# Fitting a nanobody to a DUF2624 domain-containing protein

How can a nanobody's loops cover greasy helical side chains while also satisfying the polar groups among them? That is the problem posed by this site on a DUF2624 domain-containing protein from Bacillaceae. All structures here are generated by a model, and binding effects are predicted by scoring them rather than measured.

Target sequence: MKILTMNIYQQIINQKLKTLTPDDLMKYGKQYDIYVSKQQATNVLKLIRKNKNINIFNPDEKNQLLREIARVTSPEVARKLNQLFIKFTS

Starting nanobody (VHH): AVQLQASGGGFVQPGGSLRLSCAASGFIKFLFQIGWFRQAPGKEREFVSAILWGDDTTYYADSVKGRFTISRDNSKNTVYLQMNSLRAEDTATYYCAARPLLRRNPGRYDYWGQGTQVTVSS

Numbering runs sequentially along each chain, without an antibody scheme. Each round mutates the working design, the best variant so far, and is compared with it.

## Round 1: Leu102 to Phe

In the binder's CDR3 loop, Leu102 rests against target Tyr9, Ile13, Phe57 and Thr89. What happens when it becomes Phe?

Prediction: A large loss, so Leu102 stays. The variant cannot be placed reliably on the target. Both residues are hydrophobic, which suggests that the ring's size or shape is the difficulty.

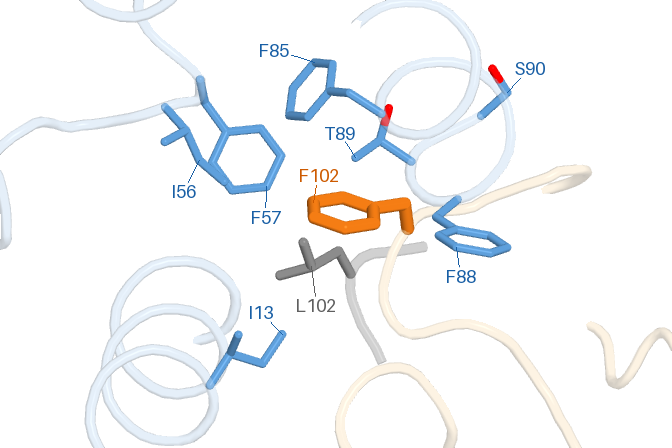
Leu102 (gray) to Phe (orange), overlaid on the earlier pose, with target residues including Ile13, Phe57 and Thr89 in blue. Only one of the repeated predictions is pictured each time, with dashes for its possible hydrogen bonds; only those that persist from model to model count as bonds in the text.

## Round 2: Gly54 to Ala and Thr57 to Ile

In CDR2, Gly54 grazes target Ile12, while Thr57 has no consistent partner. How do Ala54 and Ile57 compare?

Prediction: The pair is superior by the score and enters the working design. Both residues brush Ile12; elsewhere, binder Tyr59 gains a hydrogen bond to target Tyr9, and binder Leu102 meets target Gln10. Extra nonpolar surface may help seat the loop, though neither mutation can be credited alone.

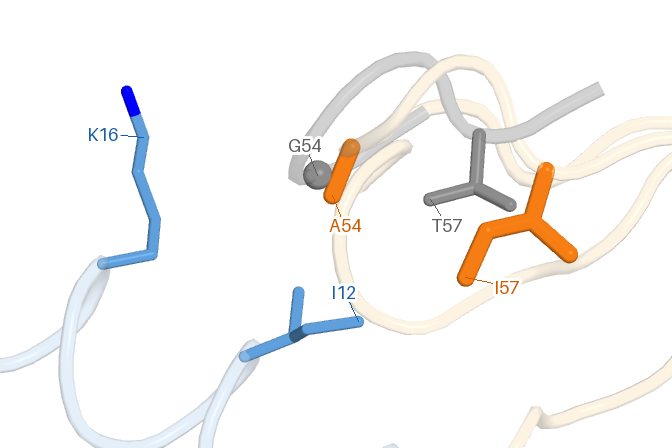
Gly54 to Ala and Thr57 to Ile, with target Ile12 and Lys16.

## Round 3: Arg104 to Asn and Arg108 to Thr

CDR3's Arg104 lightly contacts target Phe57 and Thr89, and its Arg108 just reaches target Ser90. What follows from changing them to Asn and Thr?

Prediction: A large loss, with no dependable binding geometry. Both arginines stay. Their faint contacts do not explain so strong an effect.

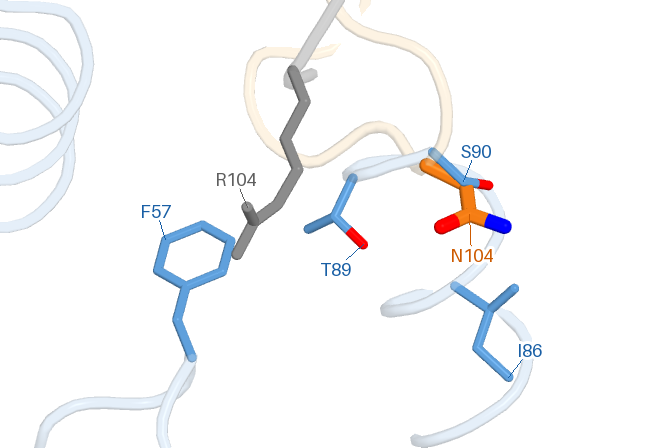
Arg104 to Asn, overlaid on the earlier pose near target Phe57, Thr89 and Ser90.

## Round 4: Lys29 to Phe and Arg108 to Lys

Lys29 in CDR1 makes no lasting contact, and binder Arg108 skims target Ser90. How does a variant with Phe29 and Lys108 fare?

Prediction: It is far inferior by the score and is dropped. Neither new residue engages the target steadily. Binder Phe47 now meets target Met1, and binder Leu52 and Ile57 meet target Leu4, but binder Phe30 leaves target Leu17 and the Tyr59 and Leu102 contacts gained in round 2 disappear. The nanobody seems to shift, through either mutation or both.

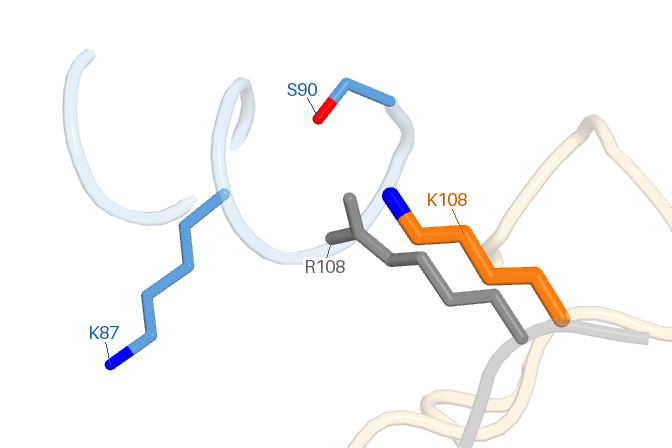
Arg108 to Lys, with target Lys87 and Ser90.

## Round 5: Phe32 to Arg

Phe32 in CDR1 lies against target Phe88. What does Arg do in its place?

Prediction: The loss is large, and Phe32 is retained. No trustworthy complex emerges, plausibly because a charged group is a poor substitute in a contact between aromatic rings.

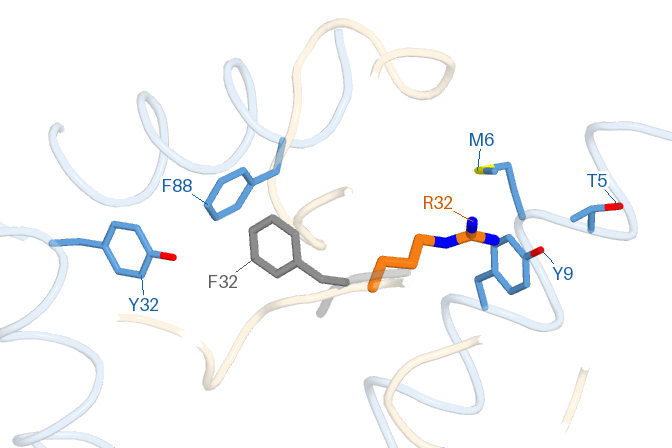
Phe32 to Arg, overlaid on the earlier pose near target Tyr9, Tyr32 and Phe88.

## Round 6: Phe30 to Tyr and Arg103 to Phe

CDR1's Phe30 contacts target Lys16, Leu17 and Tyr28. CDR3's Arg103 hydrogen-bonds to the target backbone at Lys87 and Ser90, and its own backbone bonds to that of Phe88. What if they become Tyr and Phe, respectively?

Prediction: Far inferior by the score, the pair is discarded, its placement uncertain. Burying a hydroxyl or removing arginine's hydrogen bonds could each be costly.

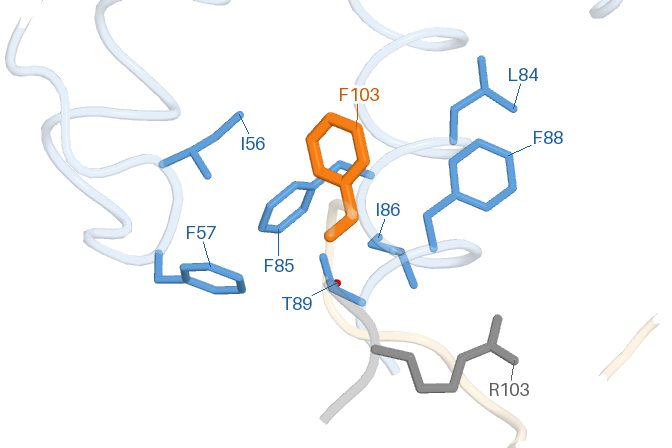
Arg103 to Phe, overlaid on the earlier pose near target Phe57, Phe88 and Thr89.

## Round 7: Leu52 to Trp and Pro106 to Val

Leu52 in CDR2 sits against target Tyr9, and Pro106 in CDR3 grazes target Lys2. Where do Trp52 and Val106 rank?

Prediction: They bring a large loss and no settled arrangement, so the working design stands. Trp may crowd Tyr9, or CDR3 may loosen without proline.

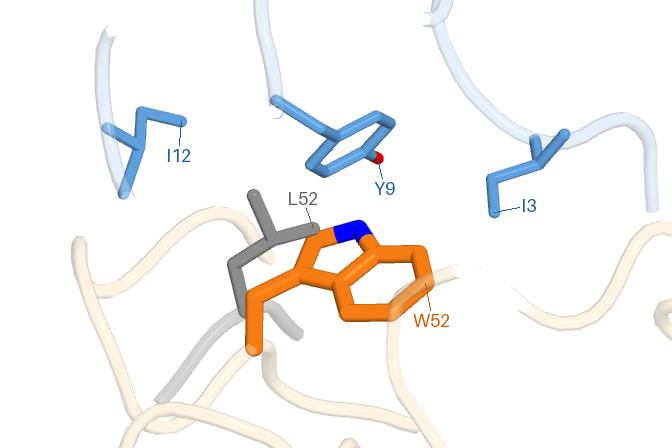
Leu52 to Trp, with target Ile3, Tyr9 and Ile12.

## Round 8: Asp55 to Ser

CDR2's Asp55 leans on target Ile12. What is the effect of Ser here?

Prediction: A gain, and Ser55 is carried forward. It keeps the Ile12 contact, while binder Leu31 picks up target Phe88. A small neutral residue probably pays less than a carboxylate to shed water beside isoleucine.

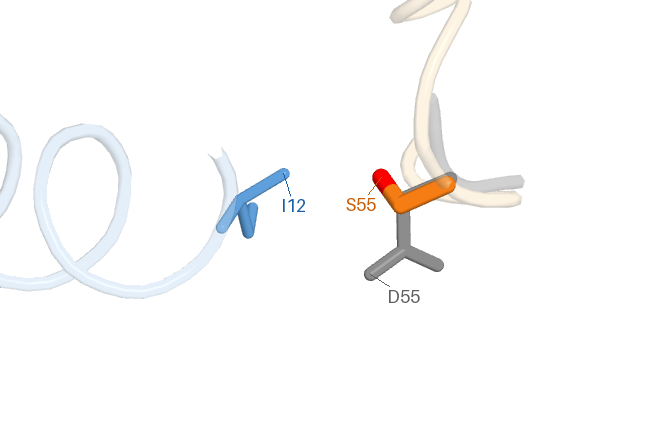
Asp55 to Ser, beside target Ile12.

## Round 9: Ser55 to Gly

Binder Ser55 now touches target Ile12. How does Gly compare?

Prediction: Gly is inferior by the score, so Ser55 remains. Steady contact with Ile12 vanishes. Together, the three residues tried suggest that this position prefers an uncharged side chain that can still reach the target.

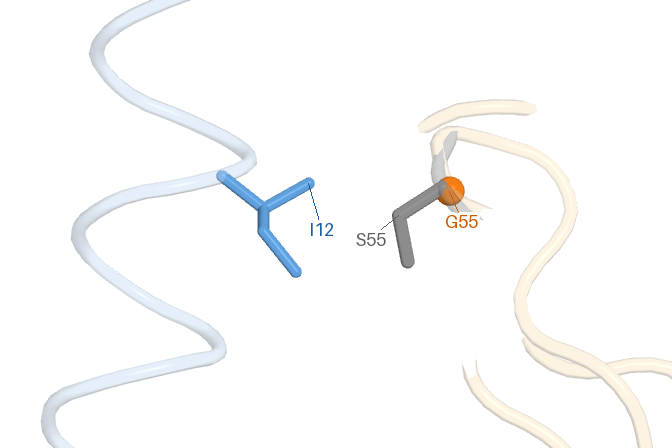
Ser55 to Gly, beside target Ile12.

## Round 10: Pro100 to Ser

Pro100 in CDR3 nestles against target Phe88. What comes of replacing it with Ser?

Prediction: A large loss keeps proline in place. The variant has no reliable orientation on the target. Proline likely supplies both a nonpolar face for the aromatic ring and a restraint on the loop.

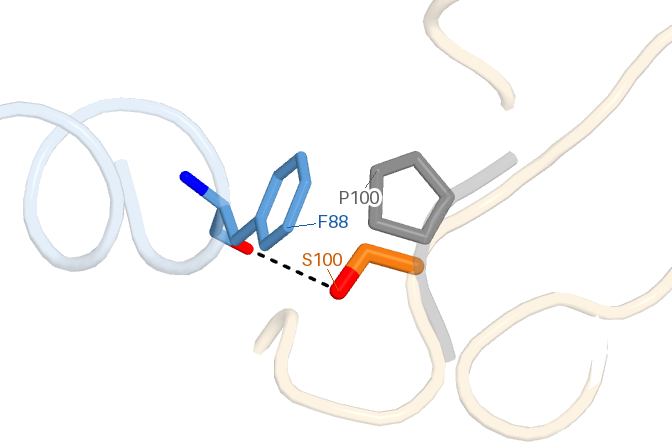
Pro100 to Ser, beside target Phe88.

## Round 11: Phe30 to Ser and Leu102 to Gln

Binder Phe30 currently contacts target Ile13, Lys16, Leu17, Leu20 and Tyr28, while binder Leu102 contacts target Tyr9, Gln10, Ile13 and Phe57. What happens with Ser30 and Gln102?

Prediction: The variant is far inferior by the score and is set aside, with no credible placement. Two largely hydrophobic patches receive polar partners, a likely cost that cannot be divided between the mutations.

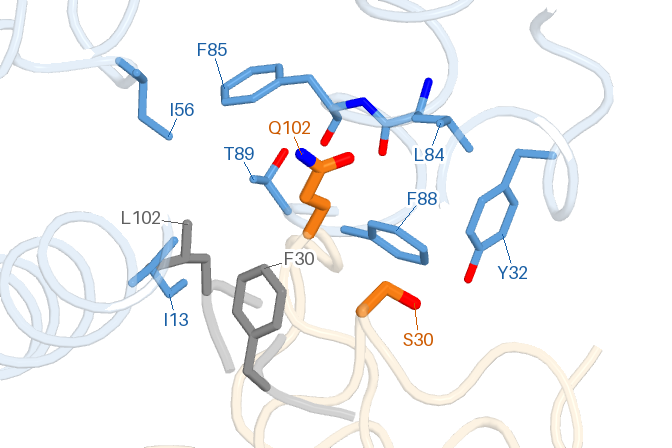
Leu102 to Gln and Phe30 to Ser, overlaid on the earlier pose near target Ile13, Tyr32 and Phe88.

## Round 12: Gly26 to Leu and Phe27 to Thr

In CDR1, Gly26 brushes target Gln31, and Phe27 brushes target Gln31 and Tyr32. How do Leu26 and Thr27 perform?

Prediction: The result is a large loss, and neither is kept. Leu26 finds no steady partner, while Thr27 rests on Gln31 and hydrogen-bonds to Tyr32. These contacts do not explain the loss; the original residues may support the loop's shape.

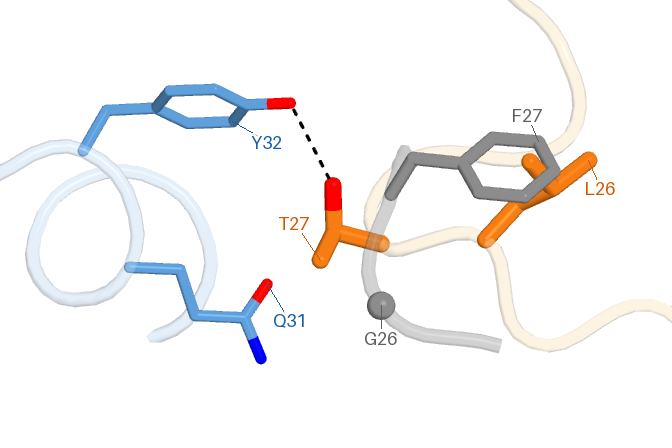
Phe27 to Thr and Gly26 to Leu, with target Gln31 and Tyr32.

## Round 13: Pro100 to Ser and Arg108 to Lys

Binder Pro100 meets target Phe88, and binder Arg108 now hydrogen-bonds to the backbone of target Ser90. What does combining Ser100 with Lys108 do?

Prediction: It produces a large loss and an uncertain complex, leaving the working design unchanged. Ser100 did that alone, so little can be inferred about Lys108 except that it offers no rescue.

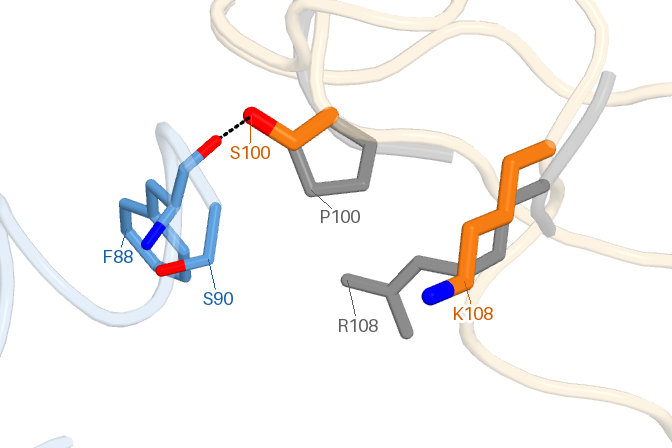
Pro100 to Ser and Arg108 to Lys, with target Phe88 and Ser90.

## Round 14: Ile57 to Val

Binder Ile57 lightly touches target Ile8 and Ile12. How does Val, one carbon smaller, rank?

Prediction: Val is inferior by the score, and Ile57 stays. The new residue contacts target Leu4 instead. Isoleucine's extra reach may better suit the Ile8 and Ile12 surface.

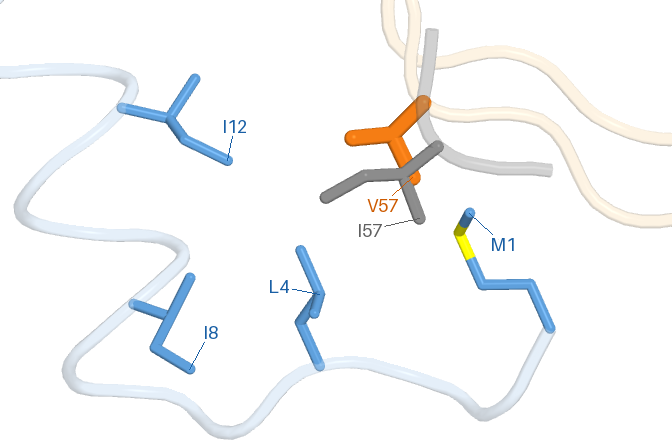
Ile57 to Val, with target Met1, Leu4, Ile8 and Ile12.

## Round 15: Leu52 to Val and Asn105 to Arg

Binder Leu52 contacts target Tyr9, whereas Asn105 in CDR3 has no regular partner. What results from Val52 and Arg105?

Prediction: A gain, and both join the working design. Val52 preserves the Tyr9 contact, and Arg105 just reaches target Ser90. The smaller residue may fit more easily, or the positive charge may suit the end of the target chain; the pairing leaves this open.

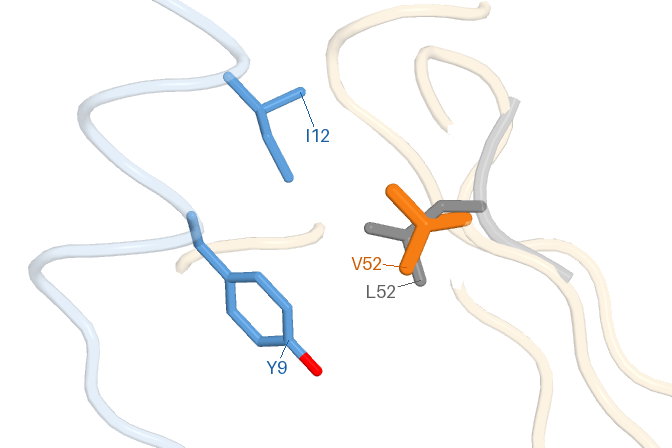
Leu52 to Val, with target Tyr9 and Ile12.

## Round 16: Ile57 to Arg

Binder Ile57 now skims target Ile8, Tyr9 and Ile12. What if it becomes Arg?

Prediction: A loss, so Ile57 is retained. Arg does lie against Ile8, but its charge is probably unwelcome there. With Val also inferior, both size and nonpolar character seem to matter.

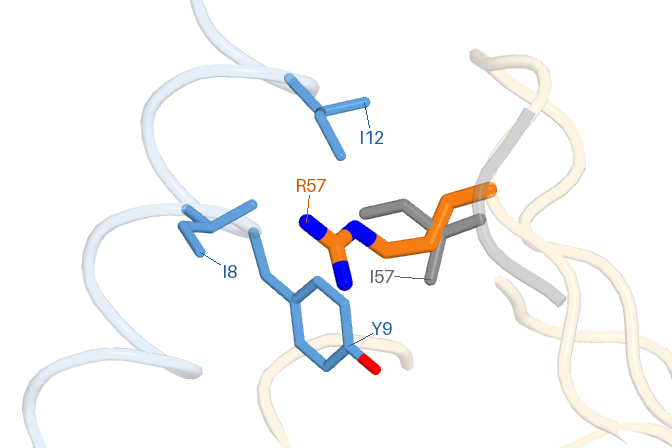
Ile57 to Arg, with target Ile8, Tyr9 and Ile12.

## Round 17: Arg103 to Phe

Binder Arg103 still hydrogen-bonds to the target backbone at Lys87, Phe88 and Ser90, and rests against Ser90. How does Phe fare as a single mutation?

Prediction: It is far inferior by the score, with no convincing binding mode, and Arg103 stays. A phenyl ring cannot donate arginine's hydrogen bonds, the likely cause. This mutation could also account for round 6, leaving Tyr30 unjudged.

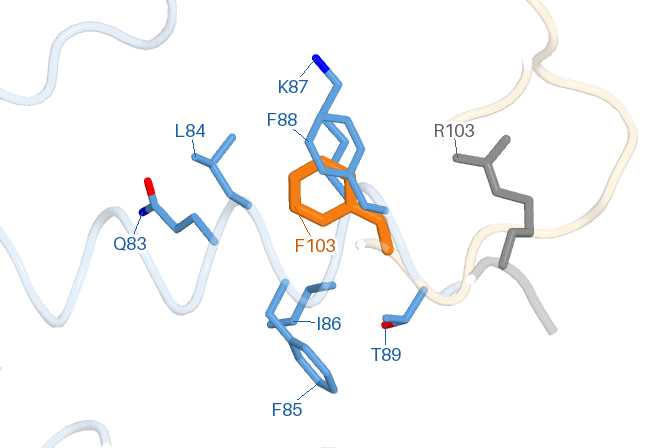
Arg103 to Phe, overlaid on the earlier pose near target Lys87, Phe88 and Thr89.

## Round 18: Gln33 to Phe

Gln33 in CDR1 makes glancing contact with target Tyr9. What does Phe bring?

Prediction: A large loss, and Gln33 remains. Phe33 settles against Tyr9 and binder Val52 reaches target Ile12, but binder Leu102 loses target Phe57. The added bulk may win a local contact while unseating CDR3.

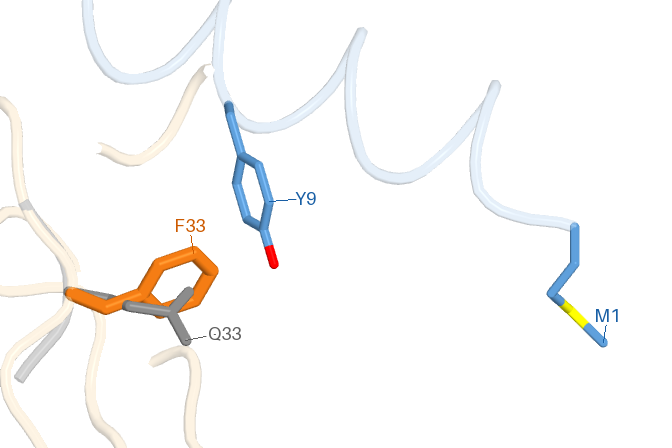
Gln33 to Phe, with target Met1 and Tyr9.

## What this target wants from a binder

The best design is that of round 15, carrying Leu52 to Val, Gly54 to Ala, Asp55 to Ser, Thr57 to Ile and Asn105 to Arg. It is far superior to the start by the score, and its interface is predicted with confidence.

Final sequence: AVQLQASGGGFVQPGGSLRLSCAASGFIKFLFQIGWFRQAPGKEREFVSAIVWASDITYYADSVKGRFTISRDNSKNTVYLQMNSLRAEDTATYYCAARPLLRRRPGRYDYWGQGTQVTVSS

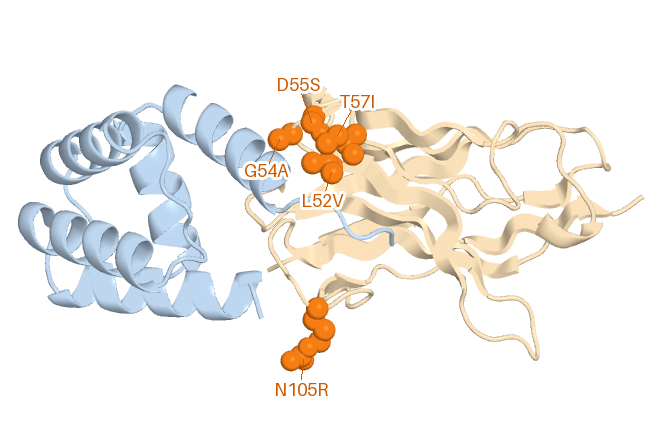
The whole final complex, with the target pale blue, the binder pale orange and side chains that differ from the start as orange spheres.

The predictions favor a hydrophobic center with closely matched shapes. Binder Phe32, Pro100 and Leu31 gather around target Phe88. Binder Leu101 and Leu102 cover target Tyr9 and Ile13, with Leu102 extending to Phe57. Binder Ile28 and Phe30 cover the patch around target Tyr28. Single mutations support an aromatic ring at 32, proline at 100 and leucine at 102; the others rest mainly on modelled contacts.

They also favor hydrogen bonds to the target's terminal backbone, especially from Arg103, with the backbone of binder Arg104 bonding to that of target Thr89. In CDR2, the preferred residues are small, neutral Ser55 and nonpolar Ile57 near target Ile12, with Val52 and hydrogen-bonding Tyr59 at target Tyr9.

The predictions disfavor charged or polar replacements in the hydrophobic center, Phe at binder positions 33, 102 or 103, Asp or Gly at 55, and Val or Arg at 57.